Swapping side chains on a minibinder for PulJ

PulJ is a component of the bacterial type II secretion pathway.

Target sequence: MTADEVVGPPLRLRPNELVLVRHVGVGGGPTHVQVVRYALSGRELTRSASGPLASLADLEHALHHMDAFPSVVVSRDARTMQLSVWIAPTGWTASQVDVEQTYAKFLAQHGLSNIASLGMPLPRGIRFAVALGTPPVEYVRTMPIGQ

Starting binder, 84 residues: MSEEERKEIALEILKLYMKELQKAAEKGDKKEAKRIVRAMRRVIKEFGAKDARLVYTEDEEGKLDVFIYVKKGGRLYQFAFFVR

The predicted pose of the binder on its target:
Amino acid sequence: MTADEVVGPPLRLRPNELVLVRHVGVGGGPTHVQVVRYALSGRELTRSASGPLASLADLEHALHHMDAFPSVVVSRDARTMQLSVWIAPTGWTASQVDVEQTYAKFLAQHGLSNIASLGMPLPRGIRFAVALGTPPVEYVRTMPIGQ
Amino acid sequence: MSEEERKEIALEILKLYMKELQKAAEKGDKKEAKRIVRAMRRVIKEFGAKDARLVYTEDEEGKLDVFIYVKKGGRLYQFAFFVR
């Protein structure tokens, strides 16, 4: 149902790095979360990820030990990585500052109130675009952010 | 007072601290943000609010990110505060 949904705004949104927490399904439902990191170094694009995490204590530990995650090379010929976040009402932005400021203002207005009942503008998705190979071919994935 | 009442009180107090944390983040006031983080952690511990967890990181440039995770109604909520 929401197994692949990103939990909230990305933890890190940089030109060469994306870190996020997403829901993962274990045994028939999204009962766990996973920390995922994409990183571009030179032309090498990697993905590293925690295993499924069942508790908030495990999530905290994982967030402090991301360098220990198993890593997979996605491509050795990654030309570009472009990251953007959808912010209602304006649309897609690649500005990390805009994302941080808009999100922070929105949360300050609502605090811990029931987000599911708000219908309020929050970052709603992440667009992840990479150009791979020679000649470059663009791969685009959009990941919804959960509410 | 019941366990559920204590958790609700803790959440209301955390909402107030998050408003102050946002003000500190807008000013880039890292010392105030860290003070507020410590206070929020004490609230979570004192009221036994195990369904809340606060994680913060600071990079080499001193940029501080604060994430607060809350489990409620079988859902996970993430709140983020960026102190630059």

The site on PulJ combines a helix bearing Leu56, Glu60 and Leu63, a helical stretch from Glu100 to Ile115, and the segment from Val7 to Leu11. Structures and binding changes alike are computed, coming from a prediction of each variant's interface rather than from measurement. Each step makes one or two swaps in the incumbent, the best design so far.

Step 1. What does Y77D do in the binder's third strand? Result: predicted affinity is much lower. Tyr77 rests against the target's Ile115, whereas the Asp77 variant cannot be placed reliably. A short, charged side chain is probably a poor partner for that hydrocarbon surface.

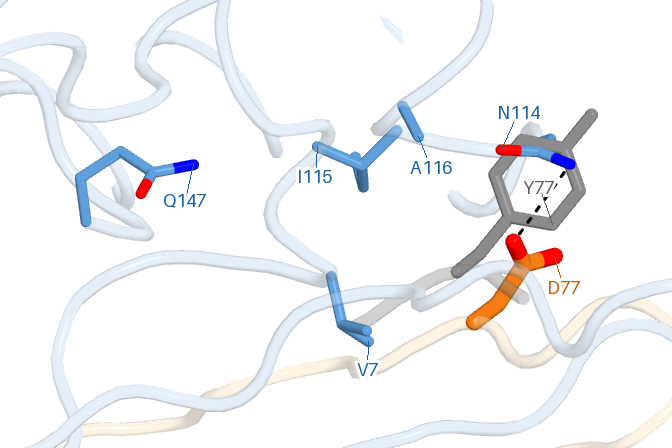
Y77D near the target's Ile115, with the old side chain in gray, the new one in orange and target residues in blue. Here and below, any dashes link polar atoms that lie close in one sampled model; the text goes by what most predictions agree on, which may be fewer bonds.

Step 2. How does Y69L fare in the second strand? Result: predicted affinity drops. Tyr69 lies against the target's Leu59 and Leu63, and with leucine the binding geometry becomes uncertain. Hydrophobicity alone seems insufficient here, so the ring's reach or shape may matter.

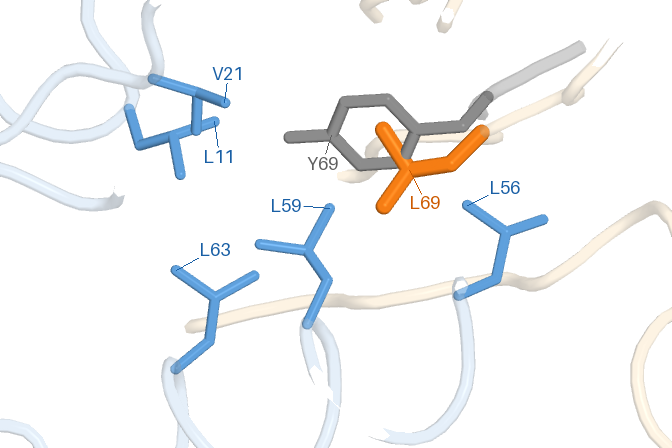
Y69L beside the target's Leu56, Leu59 and Leu63.

Step 3. What about K15R, in the first helix? Result: predicted affinity is about the same, and the incumbent stays. Arg15 keeps the lysine's contact with the target's Leu112 and adds Ser113, while the binder's Val55 picks up His64. The extra contacts bring no clear benefit.

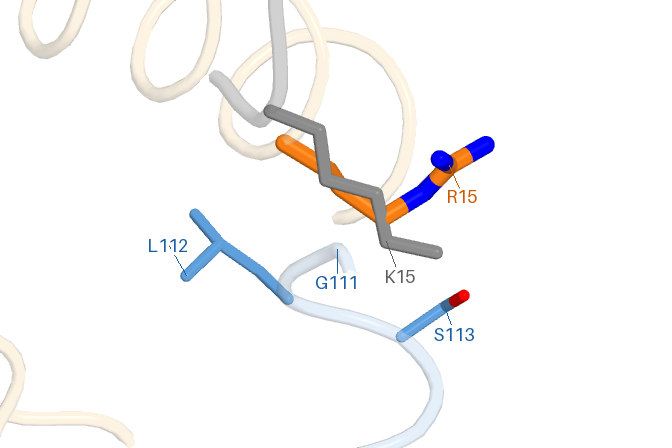
K15R with the target's Leu112 and Ser113.

Step 4. And the neutral swap K15Q? Result: again, predicted affinity is essentially unchanged. Gln15 trades packing against the target's Leu112 for a hydrogen bond to its backbone, and touches Ile115. A positive charge appears optional here, so Lys15 simply stays.

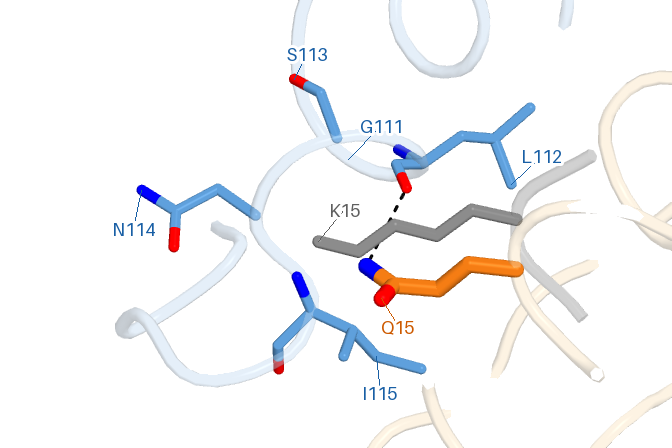
K15Q with the target's Leu112 and Ile115.

Step 5. What happens with M18D in the first helix plus A80Y in the third strand? Result: the pair lowers predicted affinity. Met18 touches the target's Leu112 and Ala80 its Tyr103, but the variant has no dependable docking. Charge beside a leucine or crowding at position 80 could be responsible.

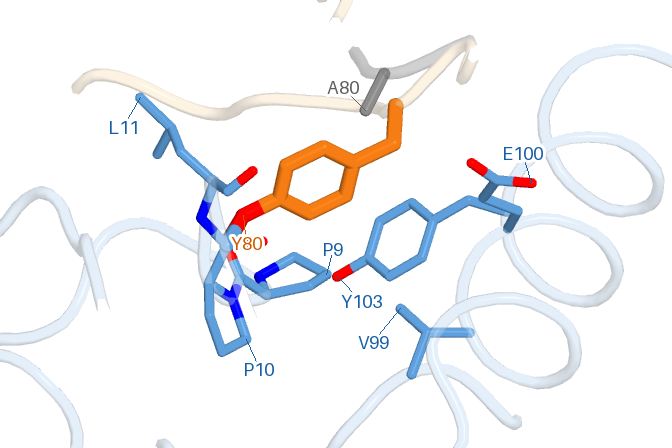
The A80Y half of the pair, near the target's Pro9 and Tyr103.

Step 6. How does the third strand take Q78Y? Result: predicted affinity is lower. Gln78 sits against the target's Gly8 and hydrogen-bonds to the Pro9 backbone, while its own backbone bonds to Tyr103. Tyrosine leaves the pose in doubt, perhaps because a rigid ring cannot reproduce the amide's fit.

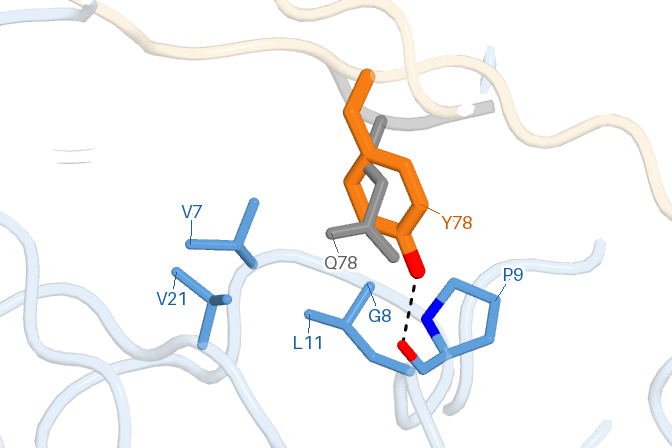
Q78Y near the target's Val7, Gly8 and Pro9.

Step 7. What comes of F67W and F79I, on neighboring strands? Result: predicted affinity falls. Phe67 meets the target's Leu11, and Phe79 covers Leu107, Leu112 and Ile115. No trustworthy complex emerges for the variant. Both swaps stay hydrophobic, suggesting a problem of shape, though neither can be singled out.

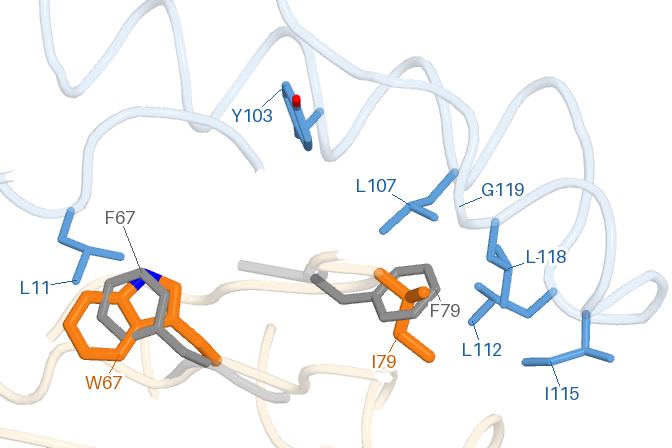
F67W and F79I among the target's Leu11, Leu107, Leu112 and Ile115.

Step 8. What does reversing a third-strand charge with R75E do? Result: it reduces predicted affinity. Arg75 hydrogen-bonds to the backbone of the target's Gln147. Glutamate cannot act as a donor in the same way, which may be why the variant finds no settled position.

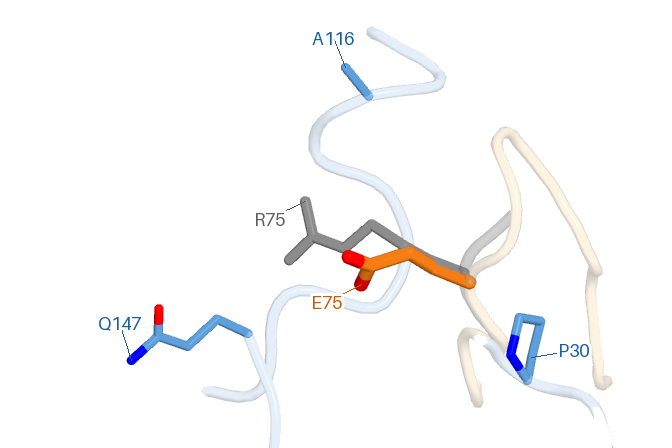
R75E near the target's Gln147.

Step 9. What about R84L, at the binder's tail? Result: predicted affinity is lower. Arg84 forms a salt bridge with the target's Glu100, which leucine cannot do. The variant's placement is uncertain, consistent with this charge pair helping to locate the binder.

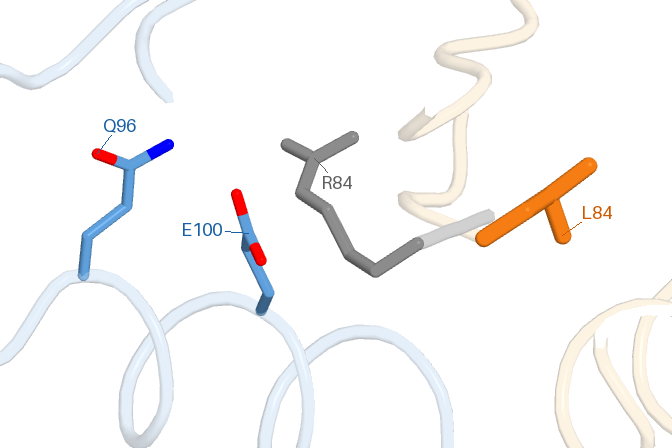
R84L near the target's Gln96 and Glu100, with the variant overlaid on the earlier design's pose.

Step 10. What does A52V do in the first strand? Result: predicted affinity is much higher, and this becomes the incumbent. Both residues only graze the target's Leu56, so direct contact explains little. Elsewhere, the binder's Met18 gains Ile115, Lys19 gains Leu112 and Lys72 gains Leu118, while Tyr77 loses Ile115, Phe79 loses Leu112 and Gln78 loses its bond to Tyr103. Valine suits strands and may change how the binder sits.

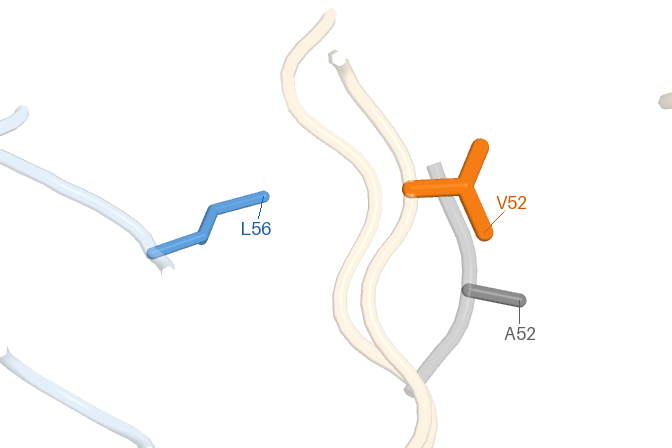
A52V beside the target's Leu56.

Step 11. How does V52N compare? Result: predicted affinity falls sharply. Valine's light touch on the target's Leu56 gives way to an unresolved pose. Asparagine is similar in size but polar and less suited to strands, so the position seems to prefer a nonpolar residue.

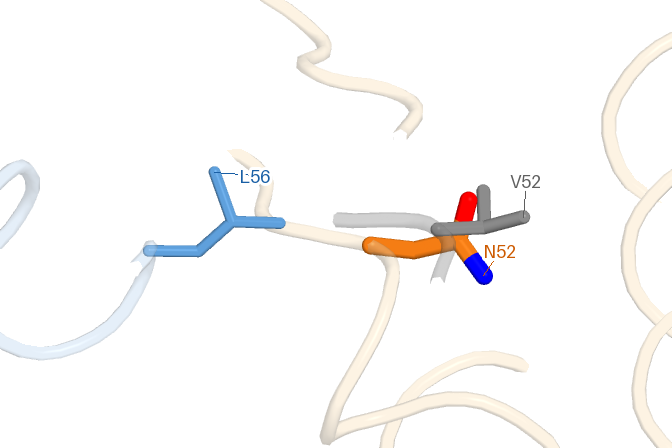
V52N beside the target's Leu56.

Step 12. What follows from Y17L in the first helix? Result: predicted affinity is far lower. Neither residue makes a consistent target contact, yet the binder's Lys15, Lys19 and Lys72 lose their contacts with Ile115, Leu112 and Leu118, respectively. Tyr17 may support the fold that presents them.

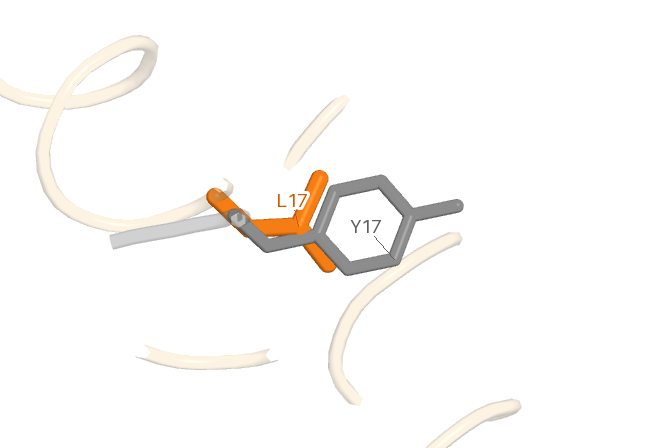
Y17L, with no target residue near enough to draw.

Step 13. And L76R, in the third strand? Result: there is a large drop in predicted affinity. Leu76 nestles against the target's Val7, and with arginine no convincing arrangement is found. A long, charged side chain probably fits this nonpolar spot badly.

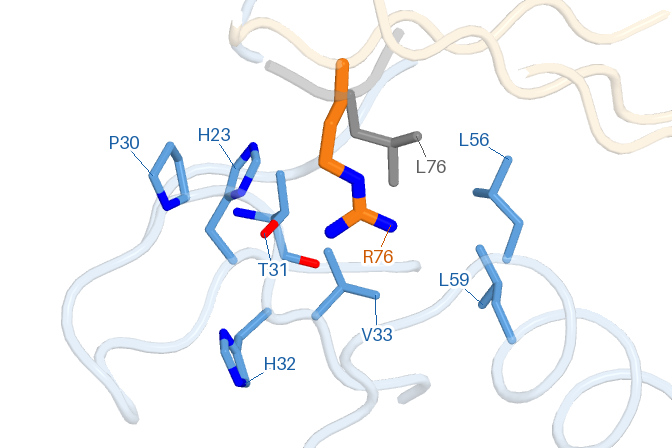
L76R near the target's His23, Val33 and Leu56, with the variant superimposed on the earlier design's pose.

Step 14. What does F82Y do, further along that strand? Result: predicted affinity goes down. Phe82 touches the target's Tyr103 and Leu107, whereas Tyr82 keeps Tyr103 but exchanges Leu107 for Glu100. The hydroxyl may draw the ring away from hydrophobic packing. A new salt bridge from the binder's Arg75 to Glu5 does not make up the difference.

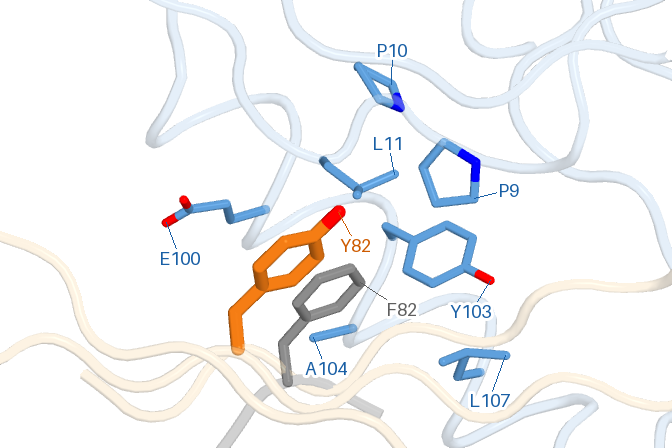
F82Y with the target's Glu100, Tyr103 and Leu107.

Step 15. How does R75S fare? Result: predicted affinity is much lower. The incumbent's Arg75 bonds to the target's Gln147 backbone, and the serine variant cannot be docked with confidence. Taken with step 8, this suggests that arginine's length and positive, hydrogen-bonding tip are useful.

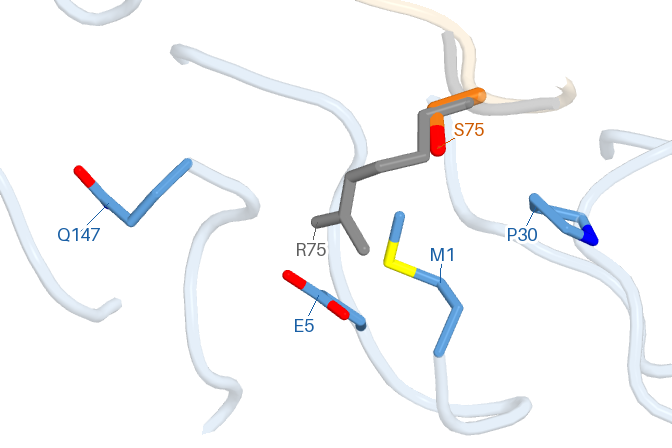
R75S near the target's Glu5 and Gln147.

Step 16. What about E26L in the first helix with F79W in the third strand? Result: predicted affinity rises, and both swaps join the incumbent. Leu26 touches the target's Ala108 as the glutamate did, but with better-matched nonpolar chemistry. Trp79 keeps Leu118 and gives up Ile115, while the binder's Tyr77 gains Gly119. Either swap, or both, could account for the rise.

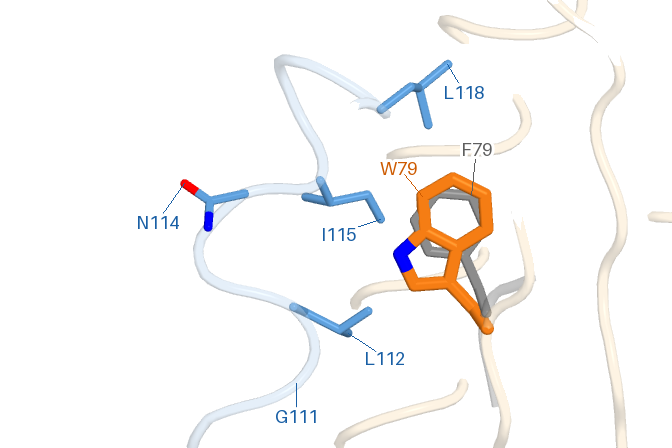
The F79W half of the pair, near the target's Leu112, Ile115 and Leu118.

Step 17. What does A80S do in the third strand? Result: predicted affinity is lower. Ala80 just brushes the target's Leu107, and Ser80 also brushes Pro9 and Tyr103. The binder's Phe82, however, loses Leu11 and Tyr103, so a hydroxyl here may disturb the neighboring packing.

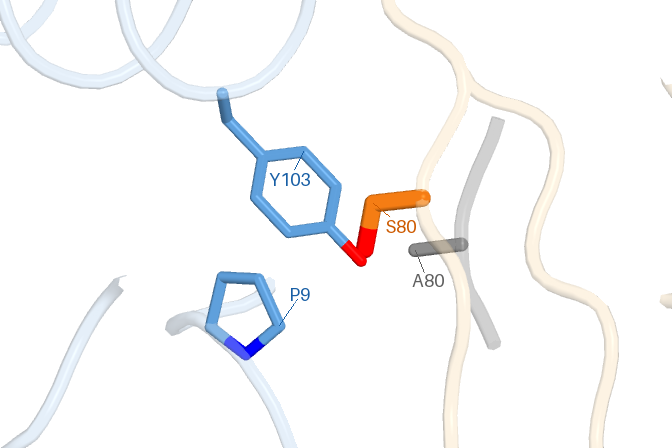
A80S near the target's Pro9 and Tyr103.

Step 18. How do W79F and F82Y behave together? Result: predicted affinity drops steeply. Position 79 holds the target's Leu118 either way. Tyr82 keeps Tyr103 and gains Glu100, but loses Leu11, Ala104 and Leu107. The binder's Arg41 gains a salt bridge to Glu60, while Arg75 loses one to Asp4. The shift at 82 echoes step 14, though the reversal at 79 may contribute too.

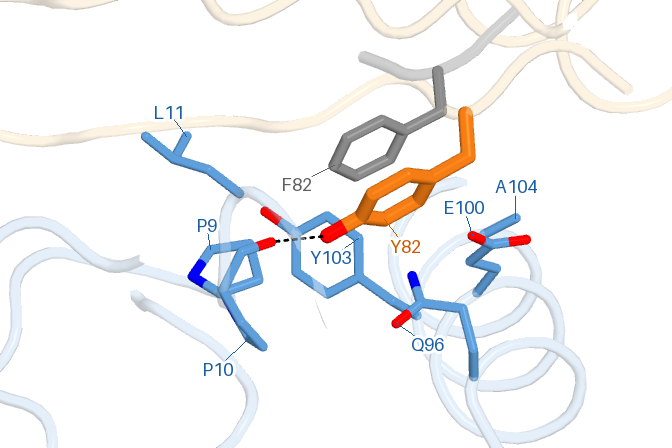
The F82Y half of the pair, with the target's Leu11, Glu100, Tyr103 and Ala104.

Step 19. What does V52F do in the first strand? Result: predicted affinity is higher, and the swap is kept. Phe52 still only skims the target's Leu56. The binder's Trp79 gains Leu112, while Tyr77 loses Gly119 and Gln147. The benefit looks indirect, possibly from fuller nonpolar packing within the binder.

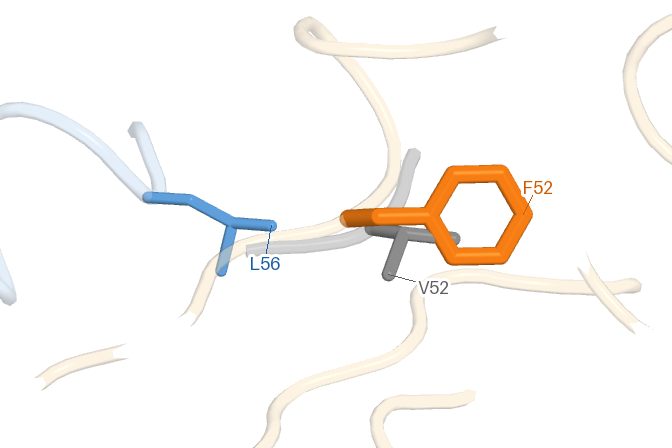
V52F beside the target's Leu56.

The design from step 19 is the best overall. It differs from the start by E26L, A52F and F79W, and has a confidently modelled interface and much higher predicted affinity.

Final binder: MSEEERKEIALEILKLYMKELQKAALKGDKKEAKRIVRAMRRVIKEFGAKDFRLVYTEDEEGKLDVFIYVKKGGRLYQWAFFVR

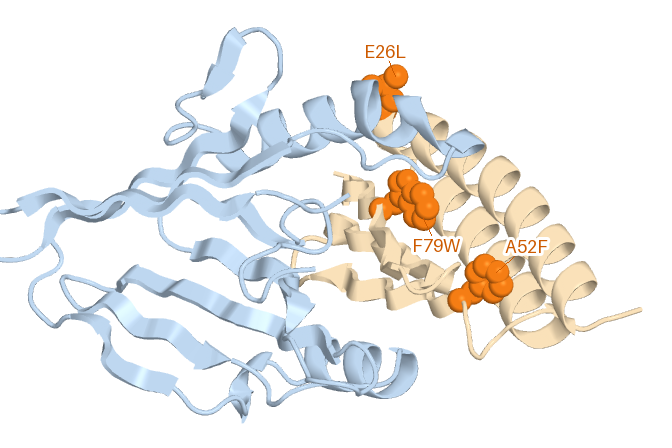
The final complex, with the target in pale blue, the binder in pale orange and side chains that differ from the start as orange spheres.

What does PulJ want from a binder? The predictions favor aromatic and nonpolar side chains over its hydrophobic patches: Tyr69 on the target's Leu56, Leu59 and Leu63, Leu76 on Val7, Tyr77 on Leu118, and Phe82 on Leu11, Tyr103, Ala104 and Leu107. Trp79, on Leu112 and Leu118, and Leu26, on Ala108, are favored as a pair.

They also favor specific polar partners: the binder's Gln78 for the target's Pro9 backbone, Arg75 for the Gln147 backbone and Arg84 for Glu100. The binder's Arg53 pairs with Glu60 but is never varied, and position 15 accepts lysine, arginine or glutamine in the starting design. Behind the interface, the predictions favor Tyr17 and a nonpolar residue larger than alanine at 52.

The swaps to avoid, by these predictions, put charge at 76 or 77, polarity at 52, a hydroxyl at 80 or 82, leucine at 69 or a bulky ring at 78, or remove the arginine at 75 or 84.